# Editing a minibinder against an Hda lid domain-containing protein

The target is an Hda lid domain-containing protein from Pseudomonadota.

Target sequence: MTHAQLSLSLKPPRRPSFDNFVTGDNGALIGTLKSGLEPGQWYFLAGPSGSGRSHLLWAVLDQCLRQGRQAQYIGLSQPGQLALLEQTSADWVLVDDADSVAGSEDGERALFNALNRWRQERAGVMLSGRGRDAVVLPDLKSRLGQATRLTISPLEERDLAELVTRLAREHEVPLGRGVTDYLLSRAPRNAGHLVCLVEALAARALSERRTLSIPMVRERLAAGRSPYQ

Starting binder sequence: SDMNGLYLLIGLMEAYFKAMRKGDEKIKKWYGDAYKELFRDQSKEKQEIYEEKSLLFFKANGYSEEDLEAFAKMMEALR

Computed backbone of the complex, before any changes:
């Protein structure tokens, strides 16, 4: 048994949802995602890496499933996910990191063909990425241009502090005094990076049955390695 | 993040369960193959965590014993 297995919480994991998203300046965006999405329409959620795009796509998925709708998430930057484009059908298809196909002839054509099929099926589609200008295939660029653009704003410092506190609470790990400030002063100020970092630290704290502490953070940052590579 | 991989795998398995319940062997194989590819790409440590957390998720969300048995068979095939 490794320390990683010993650190597993007995509490069931909870799918990312709107309830556990740190809103920041995204109140209007969240309102649109909750109640303003039209069936059969296409959306493109644009934002920088680590801004919370994946979290919001999971939140839309969770909402769809709770409403009894068919929905499927495809993470195009992940292994084996491009192949799913050929067969996936649902009321809503959520295509994360859609710009990851940019410059790949096979990837761009697969996405183009999938979008055409989903239009014929009248599926709702939400794609995400940093933007849609990097794709090369003119037909795909035209299809992506038809999607309504939604924009996510990155979290500011006080919202990142709330994110850290919330993550520790969700993992039932006590935060040591000054840990949040230390983390924000030493780690990249990127919500996605902080999520990865705090989750790794929380797993270690649980495994060692200790408070998440500044020495623990220091050791992790000195190692220079993300467990999520 | 670590949790993004977990929830992607959970979603693939949920699609697999749905195809299984419908008797759609082609779609079941499609999602099963995608699951295996993503799971095998994870480190050994992540594989262990993801299996245990996935099982907790499925039990907490009321998946049937048939679904849980199918998940267990998938995990055996991947060991």
């Amino acid at each position: 048994m490794t320390h990683a297995q010993l650190s597993l919480s007995l509490k069931p994991p909870r799918r990312p949802s709107f309830d556990n998203f740190v809103t920041g300046d995204n109140g209007a965006l969240i309102g649109t995602l909750k109640s303003g999405l039209e069936p059969g329409q296409w959306y493109f959620l644009a934002g920088p890496s680590g801004s919370g795009r994946s979290h919001l796509l999971w939140a839309v998925l969770d909402q769809c499933l709770r409403q009894g709708r068919q929905a499927q998430y495809i993470g195009l930057s992940q292994p084996g996910q491009l192949a799913l484009l050929e067969q996936t059908s649902a009321d809503w298809v959520l295509v994360d990191d859609a710009d990851s196909v940019a410059g790949s002839e096979d990837g761009e054509r697969a996405l183009f063909n999938a979008l055409n099929r989903w239009r014929q099926e009248r599926a709702g589609v939400m794609l995400s990425g940093r933007g849609r200008d990097a794709v090369v295939l003119p037909d795909l660029k035209s299809r992506l241009g038809q999607a309504t653009r939604l924009t996510i704003s990155p979290l500011e410092e006080r919202d990142l502090a709330e994110l850290v506190t919330r993550l520790a609470r969700e993992h039932e790990v006590p935060l040591g005094r000054g840990v949040t400030d230390y983390l924000l002063s030493r780690a990249p100020r990127n919500a996605g990076h902080l999520v990865c970092l705090v989750e790794a630290l929380a797993a270690r704290a649980l495994s060692e049955r200790r408070t998440l502490s500044i020495p623990m953070v220091r050791e992790r940052l000195a190692a220079g390695r993300s467990p999520y590579q | 993040s670590d949790m993004n991989g977990l929830y992607l795998l959970i979603g693939l398995m949920e699609a697999y369960f749905k195809a299984m319940r419908k008797g759609d062997e082609k779609i079941k194989k499609w999602y099963g193959d995608a699951y295996k590819e993503l799971f095998r790409d994870q480190s050994k440590e992540k594989q262990e965590i993801y299996e245990e957390k996935s099982l907790l998720f499925f039990k907490a969300n009321g998946y049937s014993e048939e679904d849980l048995e199918a998940f267990a068979k998938m995990m055996e095939a991947l060991r």

All structures and binding effects described here are inferred by computation, not measured.

## Mutant 1: I27->F/E48->N

If I27->F/E48->N is tested, it should come out far behind the template, meaning the best design so far, which for now is the starting binder. Binder I27, on helix 2, rests against target Q87, while binder E48, on helix 3, has no lasting partner. The mutant cannot be placed on the target with confidence, so its contacts offer no explanation. Both edits are dropped.

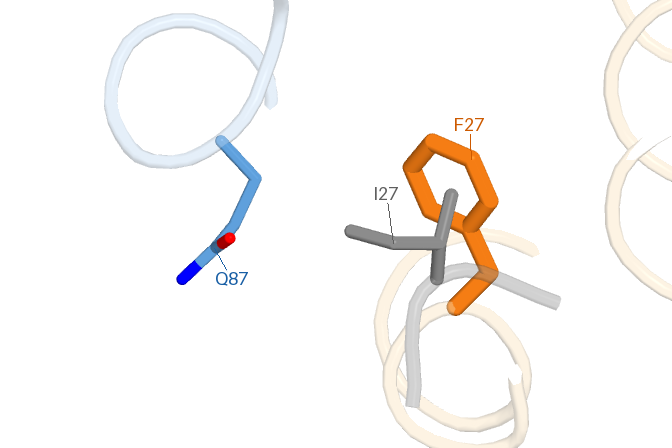
I27->F near target Q87, with the mutant laid onto the template's pose, the old side chain in gray, the new one in orange and the target in blue. Here and below, any dashes link polar atoms that lie close in one sampled model; the description keeps to bonds found in a majority of the models.

## Mutant 2: E14->K

E14->K is predicted to make the binder far less potent at binding the target. On helix 1, E14 forms a salt bridge with target R15, and with lysine there the model finds no reliable binding position. Reversing the charge probably turns an attraction into a repulsion. The template keeps its glutamate.

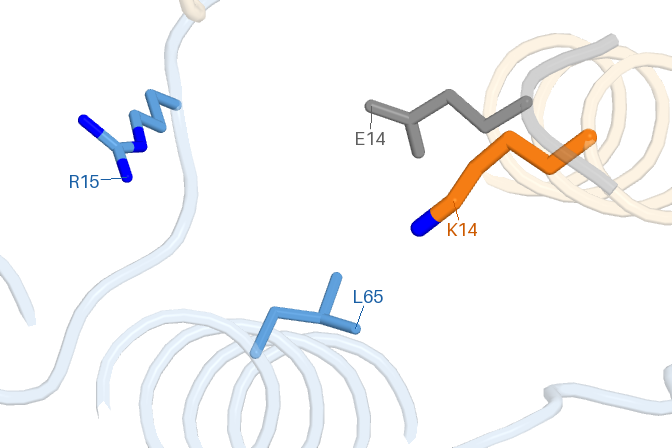
E14->K with target R15 and L65.

## Mutant 3: Y7->T/L38->W

The expected effect of Y7->T/L38->W is to reduce binding sharply. Binder Y7, on helix 1, lies against the target's P13 to P16 loop and W58, and hydrogen-bonds to the backbone of target R14. Binder L38, on helix 2, touches target P79.

No convincing complex emerges for the mutant. Threonine may be too small to replace the ring, or tryptophan too large for the leucine's space, but the two effects cannot be separated. Neither edit stays.

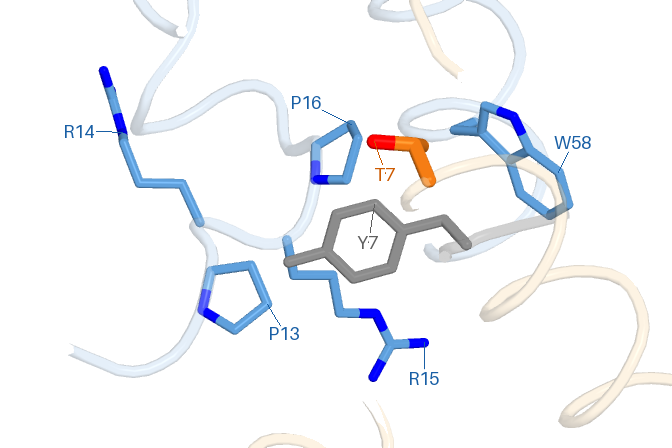
Y7->T with target P13, R14, R15, P16 and W58.

## Mutant 4: K46->R

In the K46->R mutant, the modelled bond with the target is about as strong as in the template. The edit preserves a positive charge on helix 3, and neither side chain engages the target consistently. The template is unchanged.

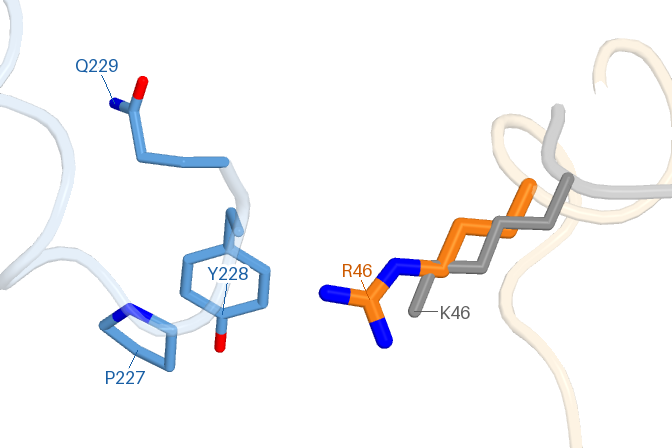
K46->R with target P227, Y228 and Q229.

## Mutant 5: Y7->F/D41->S

If Y7->F/D41->S is introduced, binding is predicted to improve greatly. Binder F7 keeps the tyrosine's contacts with target P13 to P16 and W58 but, lacking a hydroxyl, loses the hydrogen bond to the R14 backbone. That bond therefore seems dispensable. On helix 2, S41 touches target P79 as D41 did.

These contacts do not explain the size of the gain or show which edit supplies it. Both enter the template.

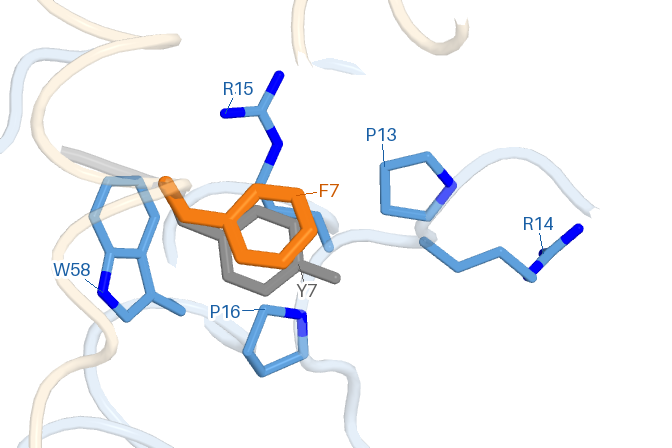
Y7->F with target P13 to P16 and W58.

## Mutant 6: E45->N/F57->Q

E45->N/F57->Q is likely a large setback. Both edits fall on helix 3, where position 45 has no stable contact before or after. Q57 still meets target P13, as F57 did, but a polar amide may be a poor substitute for an aromatic face against proline. That makes F57->Q the likelier cause, though it is not tested alone. Both edits are discarded.

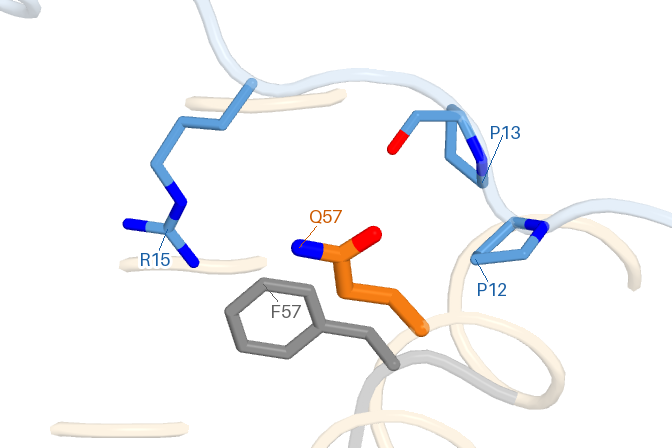
F57->Q with target P12, P13 and R15.

## Mutant 7: L38->H

Put to the test, L38->H should fall far behind the template. Leucine lies against target P79, whereas histidine meets target Q78. The binder shifts, and its E37 loses a hydrogen bond to the backbone of target G80. A rigid, polar ring apparently disturbs how helix 2 sits on this loop, and L38 stays.

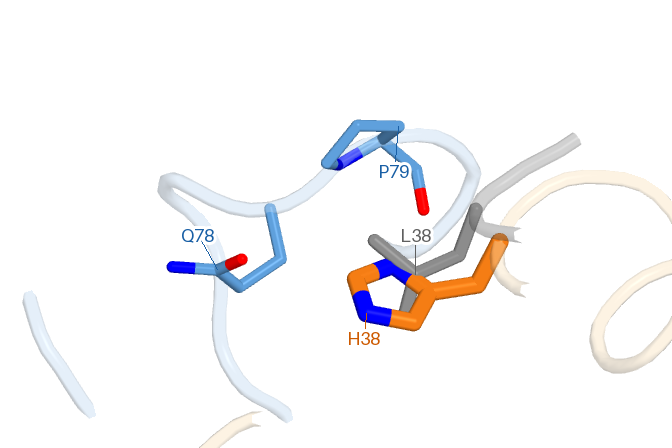
L38->H with target Q78 and P79.

## Mutant 8: S1->R/A34->S

S1->R/A34->S is expected to render the binder much less potent. At the binder's N-terminus, S1 hydrogen-bonds to target S54 and D97, while R1 finds no regular partner. On helix 2, A34 sits against target L84, but the more polar S34 only grazes L84 and G80. Binder Y31 also loses its packing against target Q72. Any of these losses could matter, and neither edit is kept.

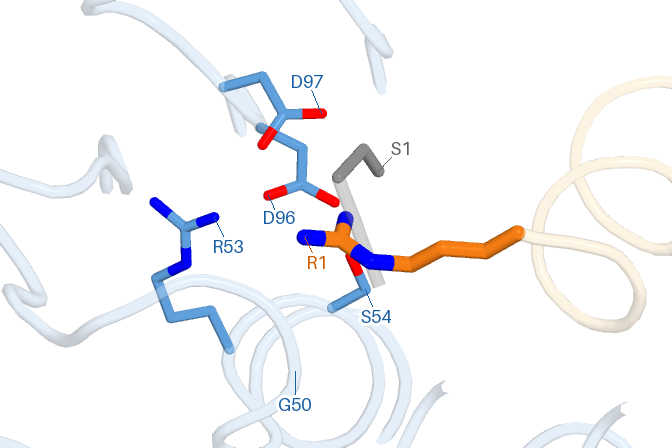
S1->R with target G50, R53, S54, D96 and D97, the old binder laid onto the new pose.

## Mutant 9: G11->H

What G11->H does to predicted binding is improve it. Glycine, with no side chain, only brushes target Q72 from helix 1. Histidine reaches target W58, L61, Q72 and Y73, and forms hydrogen bonds with Q72 and the backbone of Y73.

The ring plausibly fills vacant space while pairing with polar groups on a target strand. Binder Y31 gives up its packing against Q72, a cost that seems affordable. H11 joins the template.

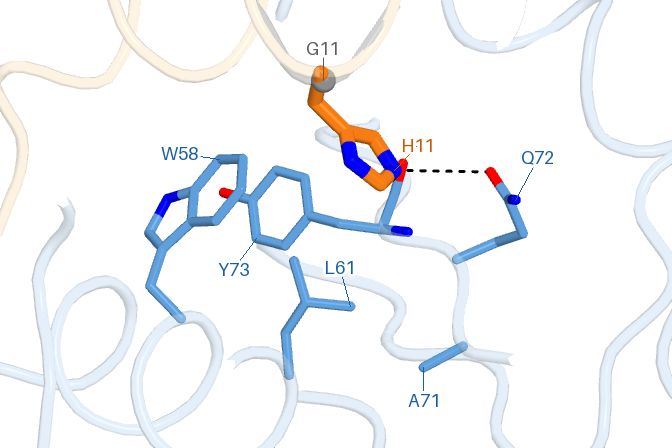
G11->H with target W58, L61, A71, Q72 and Y73.

## Mutant 10: L38->I/E48->N

In the L38->I/E48->N mutant, the computed grip on the target is weaker than in the template. Binder I38 keeps target P79 and adds Q78, while position 48 still has no dependable contact. Elsewhere, binder F57 loses touch with target R15. Isoleucine branches closer to the backbone than leucine and may fit less comfortably, although E48->N could contribute too. The template stands.

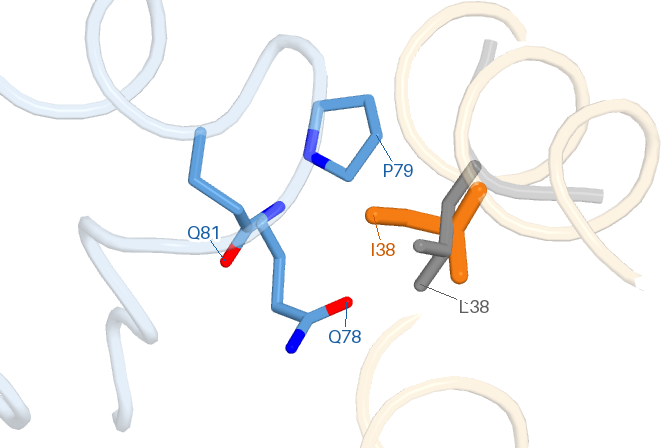
L38->I with target Q78, P79 and Q81.

## Mutant 11: A15->N/W30->L

With A15->N/W30->L in the binder, binding is expected to improve. On helix 1, A15 scarcely reaches target Q72, whereas the amide of N15 hydrogen-bonds to it. On helix 2, L30 keeps the tryptophan's contact with target Q87 and adds a hydrophobic one with target L84. Either edit could account for the gain, which comes even as binder L38 loses contact with target P79. Both are carried forward.

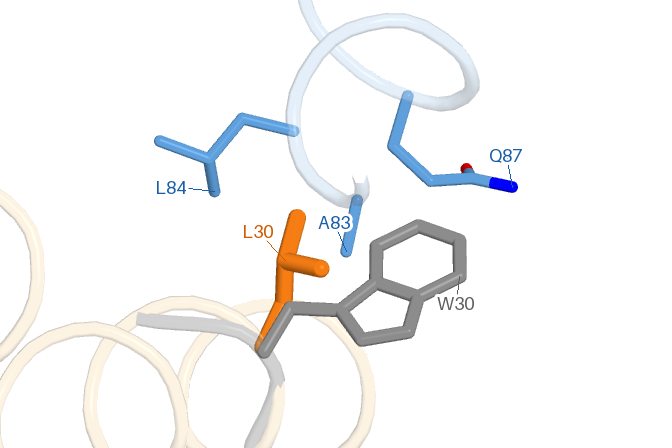
W30->L with target A83, L84 and Q87.

## Mutant 12: L12->Y/K53->W

L12->Y/K53->W is likely a major step backward. On helix 1, L12 only skims target Q81 and L84, while Y12 hydrogen-bonds to the first and leans on the second. On helix 3, W53 touches target P13 as K53 did. Binder L8 trades target Q81 for W58, and binder L30 gains target A83.

These contacts do not explain the drop, though two bulky rings might strain the fit. Neither edit is retained.

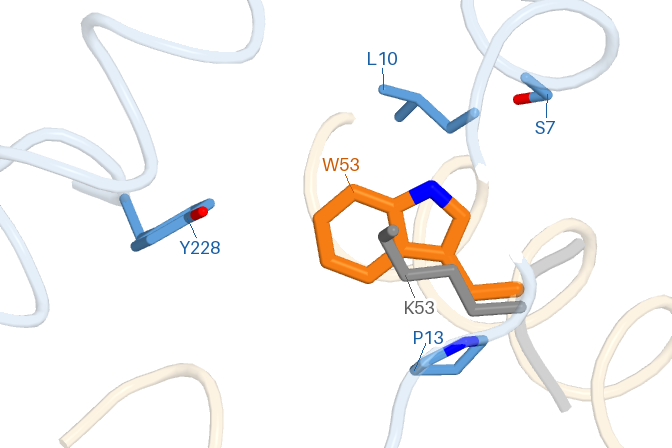
K53->W with target S7, L10, P13 and Y228.

## Mutant 13: K53->Q

If K53->Q is tested, it should finish about level with the template. Glutamine lies against target P13 as lysine does, suggesting that this contact does not need a positive charge. The template keeps K53.

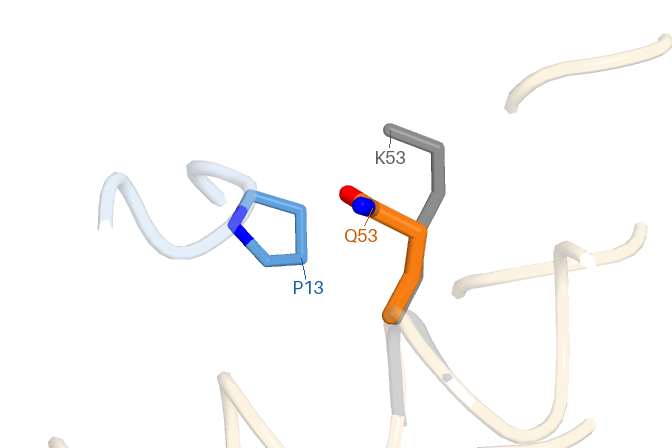
K53->Q with target P13.

## Mutant 14: L12->I/S41->E

L12->I/S41->E is predicted to leave the binder about as potent as before. Binder I12 only grazes target Q81, and E41 preserves the serine's contact with target P79. Binder I27 and L38 regain target Q87 and P79, respectively, while binder Y31 loses a hydrogen bond to target Q72. The gains and loss may offset each other, and the edits are not adopted.

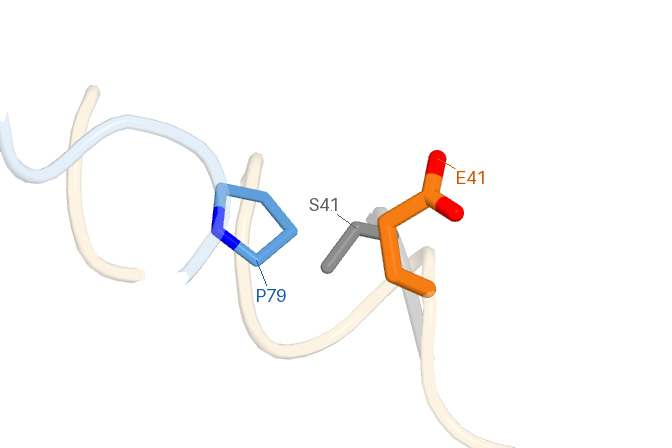
S41->E with target P79.

## Mutant 15: Y31->H/A60->F

What Y31->H/A60->F does to modelled binding is essentially nothing. On helix 2, Y31 hydrogen-bonds to target Q72 and rests on target L84, while H31 hardly reaches either. On helix 3, F60 meets target P12 as A60 did. Either the tyrosine's contacts matter little or the larger F60 compensates for them. The template stays as it is.

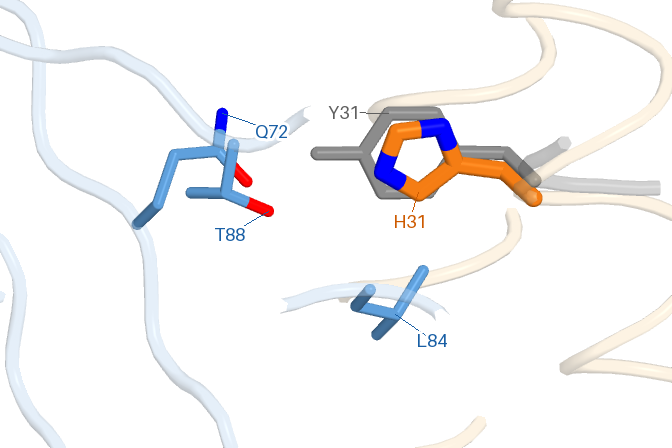
Y31->H with target Q72, L84 and T88.

## Mutant 16: E52->R/F57->Y

In the E52->R/F57->Y mutant, the predicted bond with the target roughly matches the template's. Position 52, on helix 3, swaps a glancing contact with target T2 for one with target L8. Binder Y57 keeps a ring against target P13 and adds a hydrogen bond to target R15, with no evident net benefit. Neither edit goes forward.

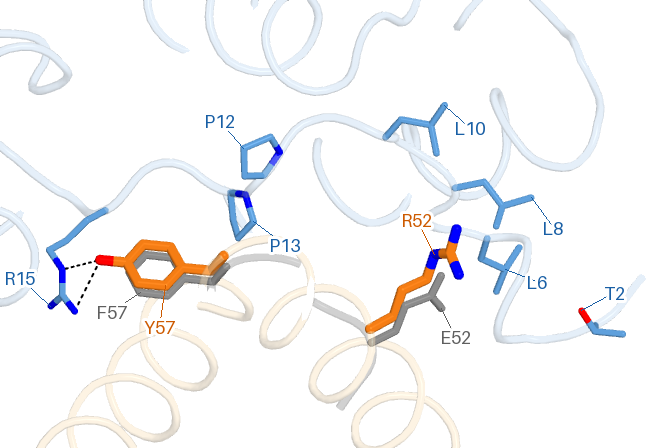
F57->Y and E52->R with target T2, L6, L8, L10, P12, P13 and R15.

## Mutant 17: F71->H

F71->H is likely a wash. Position 71 lies on binder helix 4, where neither ring makes sustained contact with the target, which probably explains the indifference. F71 remains.

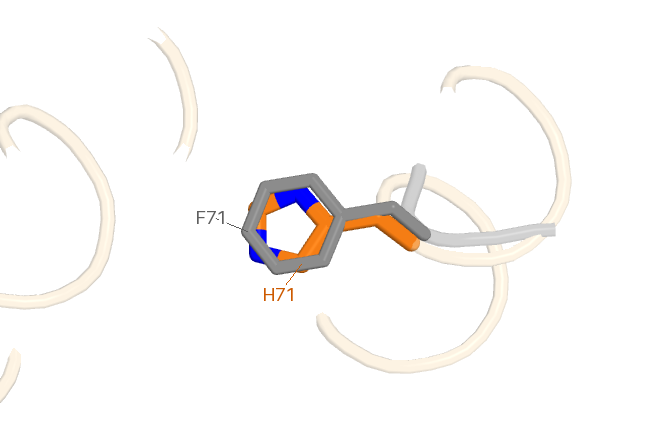
F71->H, with no target residue close enough to draw.

## The final template

The best design overall is mutant 11, which carries Y7->F/G11->H/A15->N/W30->L/D41->S. It is predicted to bind far better than the starting design, and its interface is modelled with confidence.

Final binder sequence: SDMNGLFLLIHLMENYFKAMRKGDEKIKKLYGDAYKELFRSQSKEKQEIYEEKSLLFFKANGYSEEDLEAFAKMMEALR

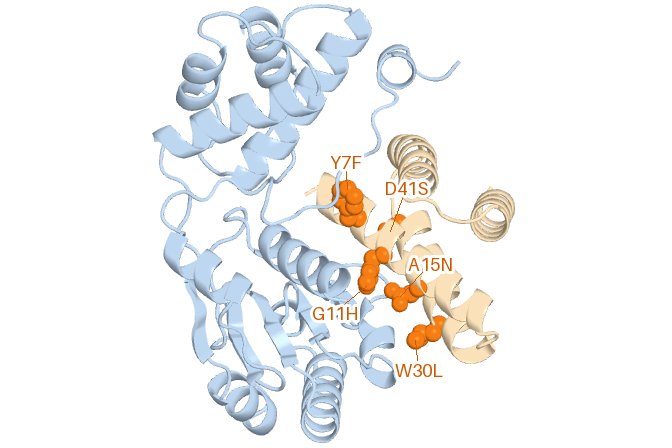
The whole final complex, with the target in pale blue, the binder in pale orange and the side chains that differ from the start as orange spheres.

## What this target wants from a binder

On binder helix 1, the predictions favor an aromatic ring at position 7 against target P13 to P16 and W58, a histidine at 11 reaching target Q72 and Y73, and an acidic residue at 14 facing target R15. Positions 11 and 14 have the clearest evidence, since each is edited alone. F7 is favored only as a pair with S41, and the amide of N15, bonded to target Q72, only with L30.

On helix 2, they favor modest hydrophobic side chains: L30 and A34 against target L84, and leucine at 38 near the target's Q78 to G80 loop. On helix 3, they favor phenylalanine or tyrosine at 57 against target P13. Binder positions 46, 53 and 71 tolerate the single edits tried.

The predictions argue most directly against lysine at binder position 14 and histidine at 38, and every mutant that replaces L38 fares worse. Paired edits also suggest caution about removing the rings at 7 or 57, making 34 polar, or adding large aromatic side chains at 12, 27 or 53.